Scientist: The target is toxin MazF from Companilactobacillus: MMNENDLITIYISFDNNPGGKRRPVLVLKDEMNKILSYRITSKYKNKSEKIKRQYYKIADWQEAGCNKPSYIDIGSLANINKEYLGKIKRIGRLSIRDIQGLNQFIKQYNMT

The starting minibinder is: MISVKELLFLDPDEAIEFFVELAKDNDSLRYKSPDFYIELTKDGLYFTSKDGSFTRQITGGLYEELKEKLKKQ

Structure prediction before any mutation:
């Protein structure tokens, strides 16, 4: 069971190639058969300024379960059927200040 | 050939470049394949699987960057 503001990793197998990728996401809503999420990434430095404007820097990233400084990309929303996700692993949850900070960040982003 | 599932997890700049490359051959605001389609709308760039299993949207400043690149094709 996943809750709003949980950080999870999901596994996506490649359809045409062996292997797959494991990606962290922030759970926004856990519905009956789908997960609504924002993408999480540690790749920040080389992005354009327009991309950086949509990246919220997680203040308490270690407490949240990340192994390095990480960002929530609020311009990349995905809604994914759970049956297409591989093994889901919950790695943590946003701290209270990050929940509040993210909400303020989204509010400010939508005003511009 | 990249799968539509892999498109869910491209960085925004990679997703933009992917769509720009597709649009060069098709000169369109929409791309369709057997497994997914991609559509540029006024609200953003939307990726939708054919079977309805997932969607992804890219909005905000990324969308403006994508529009600028497509105008120069």
């Amino acid at each position: 069971m996943m809750n709003e503001n949980d950080l999870i990793t999901i596994y996506i197998s490649f359809d045409n190639n062996p292997g797959g990728k494991r990606r962290p996401v922030l759970v926004l809503k856990d519905e009956m058969n789908k997960i609504l999420s924002y993408r999480i990434t540690s790749k920040y430095k080389n992005k354009s300024e327009k991309i950086k404007r949509q990246y919220y820097k997680i203040a308490d990233w270690q407490e949240a379960g990340c192994n390095k400084p990480s960002y929530i990309d609020i311009g990349s929303l995905a809604n994914i059927n759970k049956e297409y996700l591989g093994k889901i692993k919950r790695i943590g949850r946003l701290s209270i200040r990050d929940i509040q900070g993210l909400n303020q960040f989204i509010k400010q982003y939508n005003m511009t | 050939m990249i799968s539509v599932k892999e498109l869910l997890f491209l960085d925004p700049d990679e997703a933009i470049e992917f769509f720009v490359e597709l649009a060069k051959d098709n000169d369109s605001l929409r791309y369709k394949s057997p497994d997914f389609y991609i559509e540029l709308t006024k609200d953003g760039l939307y990726f939708t699987s054919k079977d309805g299993s997932f969607t992804r949207q890219i909005t905000g400043g990324l969308y403006e960057e994508l529009k600028e690149k497509l105008k120069k094709q």

Colleague: The structures and every effect on binding are computed, not measured.

Scientist: Binder Gln57 lies against target Leu77, and their backbones hydrogen-bond. What does Gln57→Asp do?

Colleague: It is predicted to weaken binding, and no reliable pose emerges. A short, charged side chain probably suits leucine poorly.

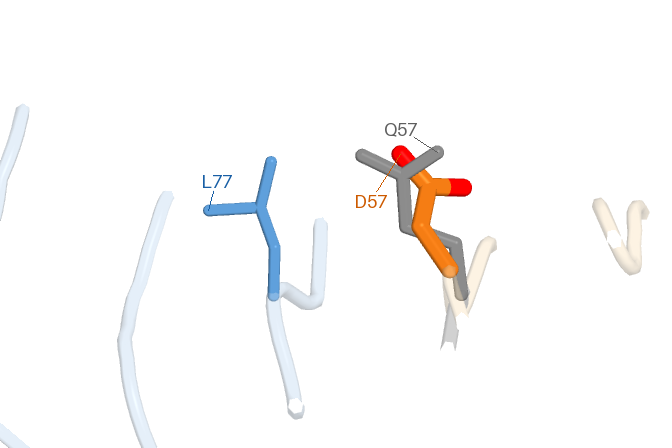
Gln57→Asp near target Leu77, with the old side chain gray, the new one orange and target residues blue. Throughout, dashed lines are the polar contacts of just the one model drawn; the text follows the consensus of the predictions, so the two can differ.

Scientist: And Ser53→Gly? This loop serine rests on target Tyr84 and shares a backbone hydrogen bond with target Asn81.

Colleague: That is predicted to strengthen binding, so it enters the parent sequence. The backbone bond survives and binder Asp51 now packs against Tyr84, though binder Asp13 loses its salt bridge to target Lys47. Glycine's flexibility may let the loop settle better.

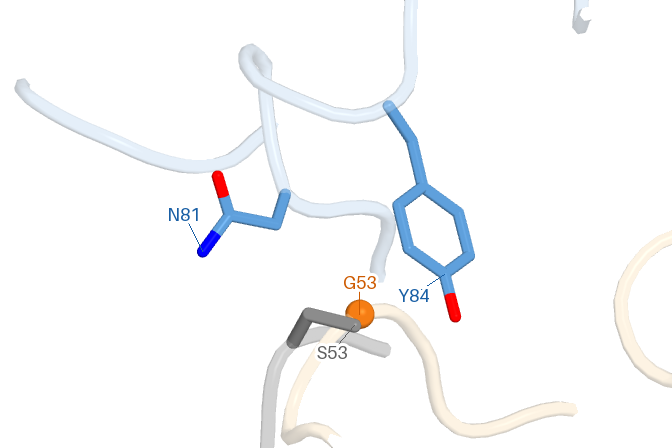
Ser53→Gly with target Asn81 and Tyr84.

Scientist: What about Asp11→Ile, where the aspartate forms salt bridges with target Arg39 and Lys47?

Colleague: Predicted binding weakens sharply, with no dependable pose. Isoleucine cannot pair with those positive charges, which likely explains the loss.

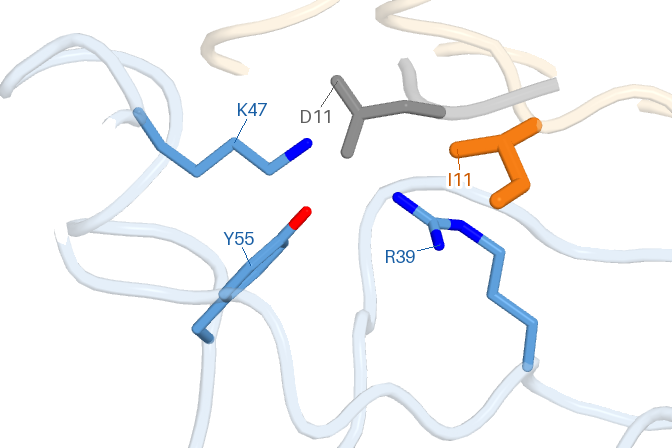
Asp11→Ile with target Arg39, Lys47 and Tyr55.

Scientist: Binder Arg56, on a strand, hydrogen-bonds to target Ser76 but sits near the like charge of target Arg39. How does Arg56→Gly fare?

Colleague: It is predicted to weaken binding greatly, leaving the pose uncertain. Any relief from repulsion seems outweighed by losing the side chain, and glycine tends to destabilize strands.

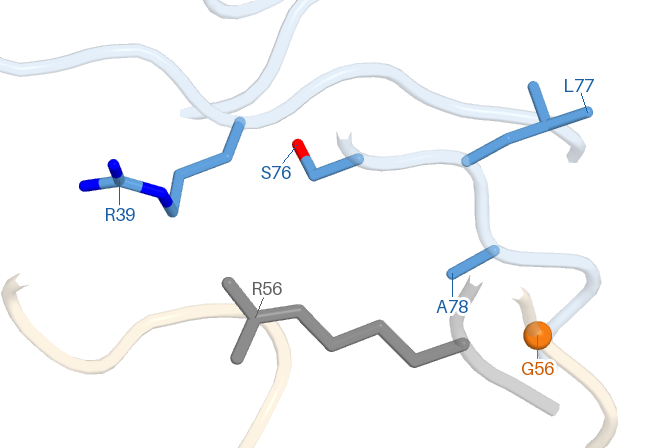
Arg56→Gly with target Arg39, Ser76, Leu77 and Ala78.

Scientist: Ser3→Ile changes a residue that only grazes target Phe14 and Asp15. Does it matter?

Colleague: Binding is predicted to be far weaker, with no clear placement of the binder. Such faint contacts don't explain that. Serine may cap the start of the first helix, a job isoleucine cannot do.

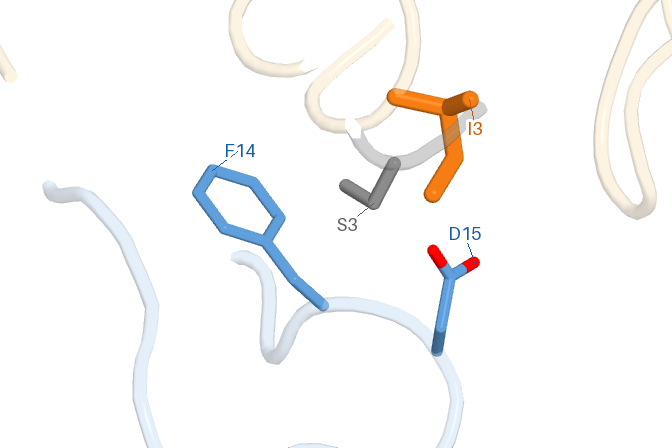
Ser3→Ile laid onto the parent's pose, with target Phe14 and Asp15.

Scientist: In that helix, Lys5 lies against target Ile12, Phe14 and Tyr84 and hydrogen-bonds to the backbone of target Ser13. What about Lys5→Met?

Colleague: The prediction is much weaker binding, without a trustworthy pose. Methionine mimics lysine's greasy stem but lacks its charged, hydrogen-bonding tip, so that tip may matter.

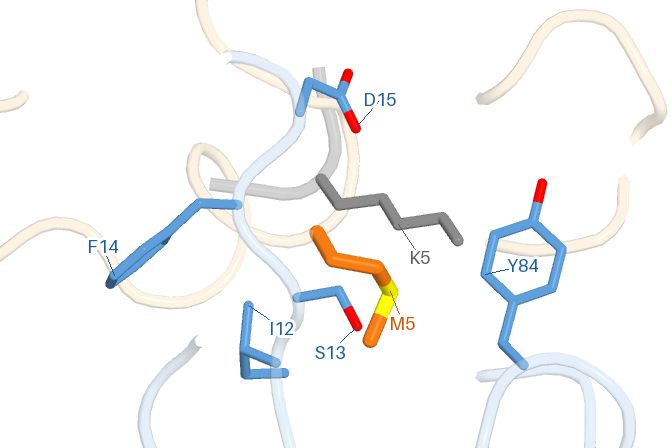
Lys5→Met with target Ile12, Ser13, Phe14, Asp15 and Tyr84.

Scientist: Binder Phe9 nestles among target Ile10, Ile12, Phe14, Lys21 and Arg23. What happens with Phe9→Asp?

Colleague: It is predicted to weaken binding severely. Aspartate gains a salt bridge and a backbone hydrogen bond to Arg23, but the ring's packing disappears, and binder Lys5 loses its hold on target Ile12, Ser13 and Phe14. Charge pairing apparently cannot replace covering this hydrophobic patch.

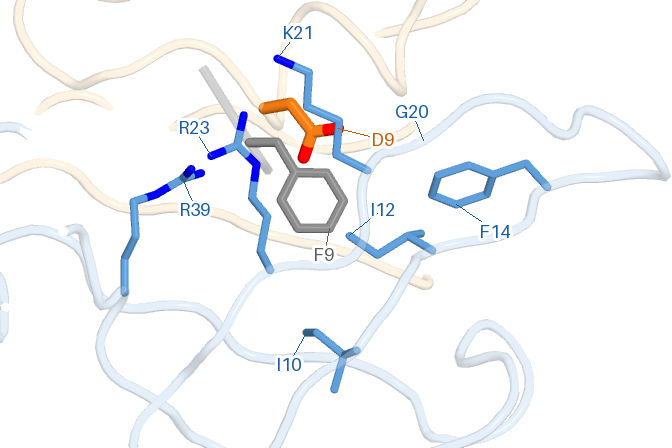
Phe9→Asp with target Ile10, Ile12, Phe14, Gly20, Lys21, Arg23 and Arg39.

Scientist: And Ser3→Glu + Lys5→Tyr? The serine skims target Phe14 and Asp15, while the lysine contacts target Ile12, Ser13, Phe14 and Tyr84.

Colleague: Together they are predicted to weaken binding greatly, and the pose is unresolved. The possible helix cap and the lysine's charge both go, so either could be responsible.

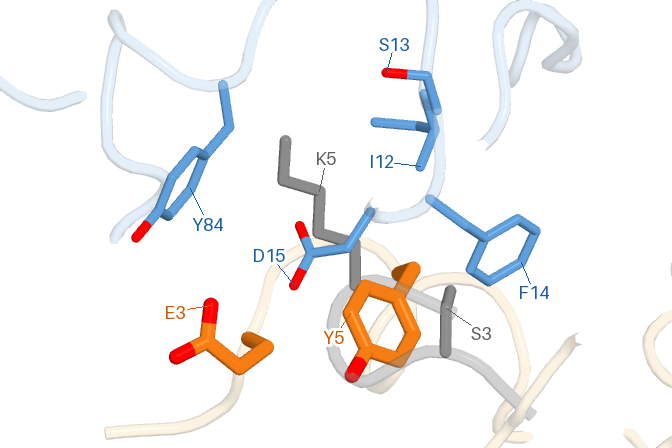
Ser3→Glu + Lys5→Tyr with target Ile12, Ser13, Phe14, Asp15 and Tyr84.

Scientist: Binder Asp51 both hydrogen-bonds to and packs against target Tyr84. What does Asp51→Met do?

Colleague: Much weaker binding is predicted, with no convincing pose. Methionine is a poor hydrogen-bond partner for tyrosine, and the aspartate may also help shape its own loop.

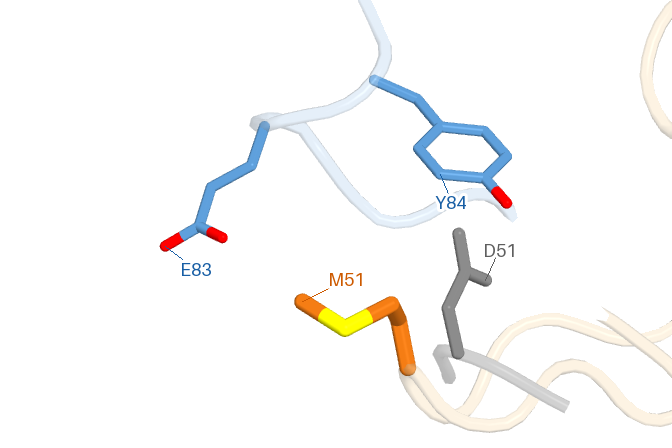
Asp51→Met laid onto the parent's pose, with target Glu83 and Tyr84.

Scientist: How about Leu10→Pro, where the leucine's backbone hydrogen-bonds to target Arg39?

Colleague: This is predicted to weaken binding substantially, and no firm pose results. Proline restricts the backbone and lacks an amide hydrogen, so it may distort the loop facing Arg39.

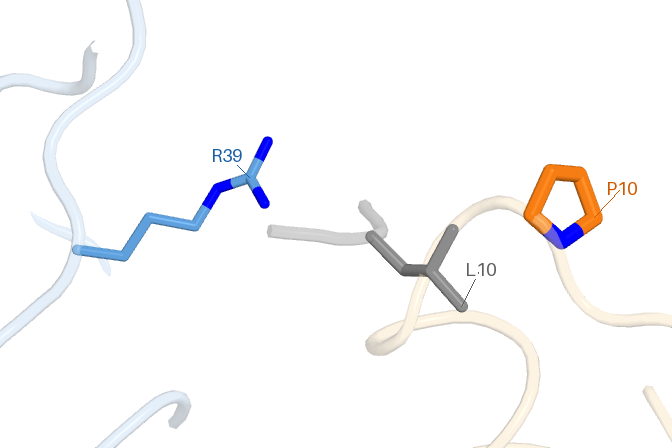
Leu10→Pro laid onto the parent's pose, with target Arg39.

Scientist: Leu62, in the binder's third helix, just brushes target Lys50. What comes of Leu62→Arg?

Colleague: Predicted binding strengthens, and the change joins the parent sequence. Arginine packs against target Ile51, hydrogen-bonds to target Tyr55 and forms a salt bridge with target Asp73. Binder Asp13 also regains its bridge to target Lys47, while binder Lys5 loses some contacts. A long stem with a charged tip seems to suit this mixed surface, despite the like charge of Lys47 nearby.

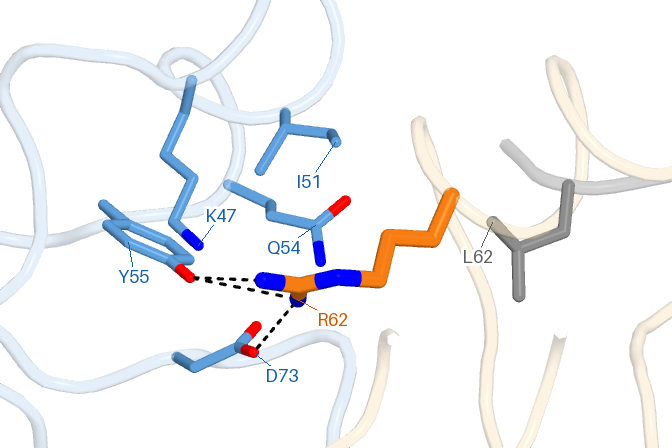
Leu62→Arg, the old binder laid onto the new pose, with target Lys47, Ile51, Gln54, Tyr55 and Asp73.

Scientist: Take Pro12→Ala + Glu64→Tyr. The proline rests on target Arg39, and the glutamate hardly reaches target Lys50.

Colleague: The pair is predicted to weaken binding. Alanine only grazes target Asp73 and Ser76, and tyrosine stays marginal at Lys50. Losing proline's packing and rigidity could be the cause, but the two effects can't be separated.

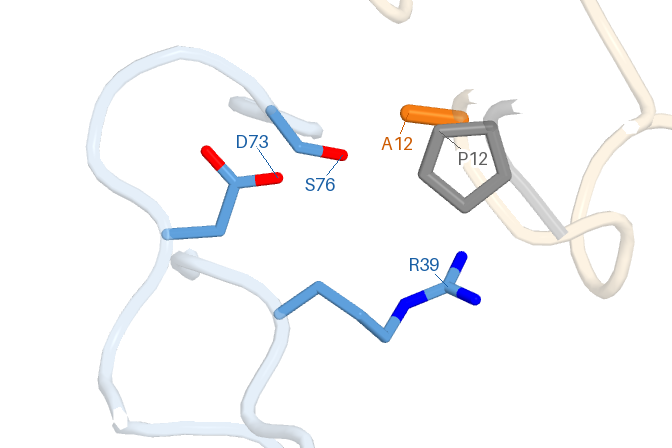
Pro12→Ala with target Arg39, Asp73 and Ser76.

Scientist: What about Met1→Gln + Asp11→Glu? The methionine has no lasting target contact, and in this parent the aspartate only skims target Arg23 and Arg39.

Colleague: They are predicted to strengthen binding, and both are carried forward. Glutamate packs against Arg23 and forms salt bridges with both arginines, while Gln1 makes no stable contact. The acid's extra reach is a plausible reason, though neither change appears alone.

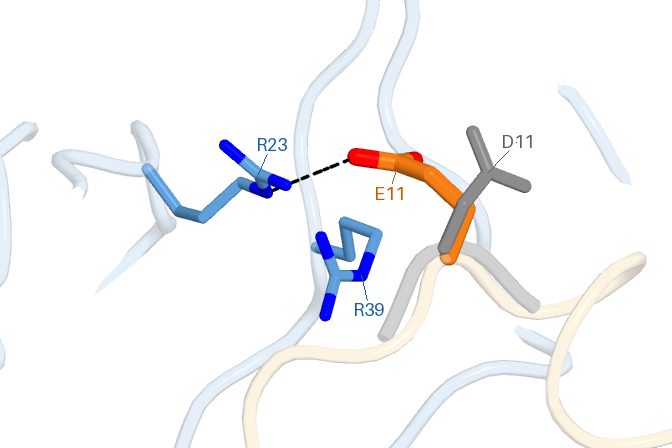
Asp11→Glu with target Arg23 and Arg39.

Scientist: Binder Arg56 still sits near the positive charge of target Arg39. What does Arg56→Leu do?

Colleague: It is predicted to weaken binding. Leucine makes only glancing contact with target Ser76, Leu77 and Ala78, and binder Lys5 and Phe9 lose some packing. With glycine also faring poorly, arginine's length or polar tip may be worth the repulsion.

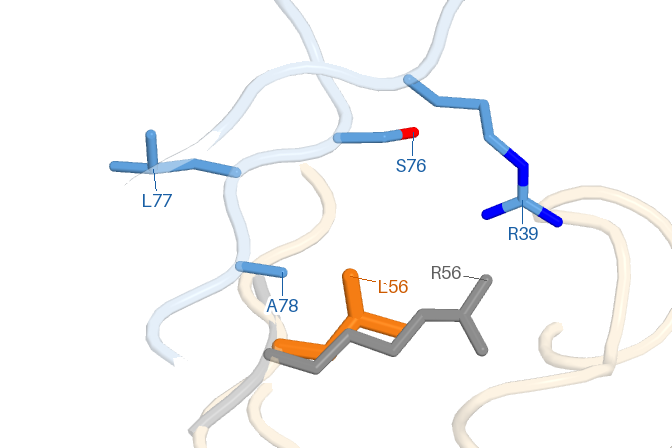
Arg56→Leu with target Arg39, Ser76, Leu77 and Ala78.

Scientist: And Phe9→Thr + Gly60→Gln? The ring contacts target Ile10, Ile12, Phe14, Lys21, Arg22 and Arg23, while the glycine lightly touches target Gln54 and Tyr109.

Colleague: Binding is predicted to weaken dramatically. Threonine keeps only Ile12 and Lys21, Gln60 finds no steady partner, and binder Gly61 loses its backbone hydrogen bond to Gln54. Losing the ring fits the Phe9→Asp result, but replacing the glycine may also contribute.

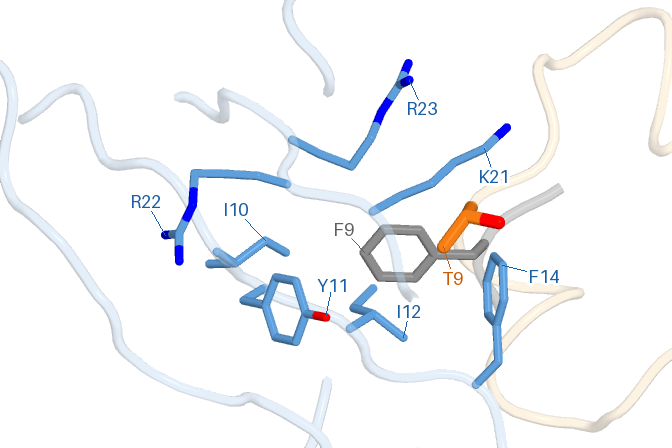
Phe9→Thr with target Ile10, Tyr11, Ile12, Phe14, Lys21, Arg22 and Arg23.

Scientist: What of Lys5→Gln + Arg56→Leu? The lysine packs against target Ile12 and Phe14, and the arginine neighbors target Arg39.

Colleague: Weaker binding is predicted. Both new side chains merely brush the target, and binder Phe9 loses contact with target Ile10 and Arg22. Arg56→Leu is unfavorable by itself, so glutamine's share is unclear.

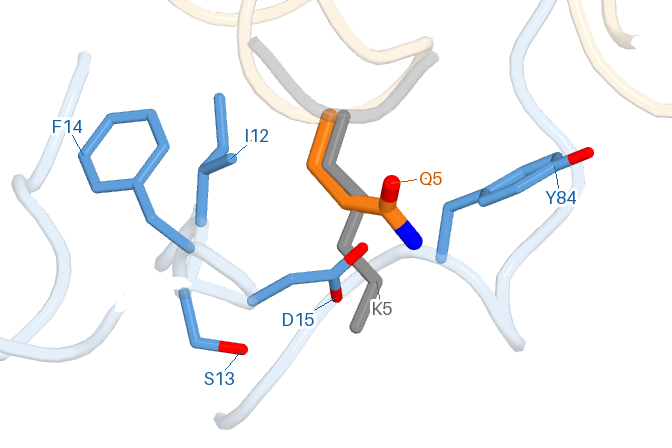
Lys5→Gln with target Ile12, Ser13, Phe14, Asp15 and Tyr84.

Scientist: Which design is best overall?

Colleague: The one carrying Met1→Gln + Asp11→Glu + Ser53→Gly + Leu62→Arg, predicted to bind far more strongly than the start, with a confidently modelled interface. Its sequence is: QISVKELLFLEPDEAIEFFVELAKDNDSLRYKSPDFYIELTKDGLYFTSKDGGFTRQITGGRYEELKEKLKKQ

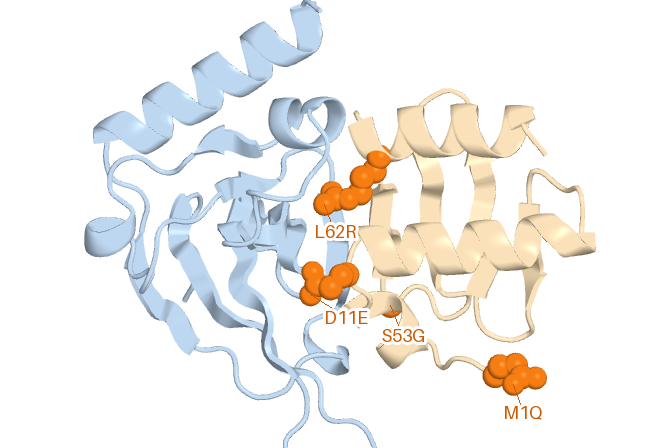
The final complex, with the target pale blue, the binder pale orange and side chains that differ from the start as orange spheres.

Scientist: So what does this target want from a binder?

Colleague: The predictions favor a large hydrophobic ring at binder position 9, covering target Ile10, Ile12 and Phe14, with Lys5 alongside. They favor an acid at position 11, probably glutamate, for target Arg23 and Arg39, and arginine at 62 to span target Ile51, Tyr55 and Asp73.

Binder residues 53, 55, 57 and 59 pair through their backbones with target Asn81, Asn79, Leu77 and Gly75. Along that stretch, the preferred side chains are aspartate at 51 for target Tyr84, glycine at 53, arginine at 56 and glutamine at 57.

The predictions argue against shrinking Phe9, putting hydrophobic residues in place of Lys5, Asp51 or the acid at 11, and introducing proline at 10 or glycine at 56. They also favor keeping Ser3 despite its faint contacts, and Arg56 despite its like-charged neighbor.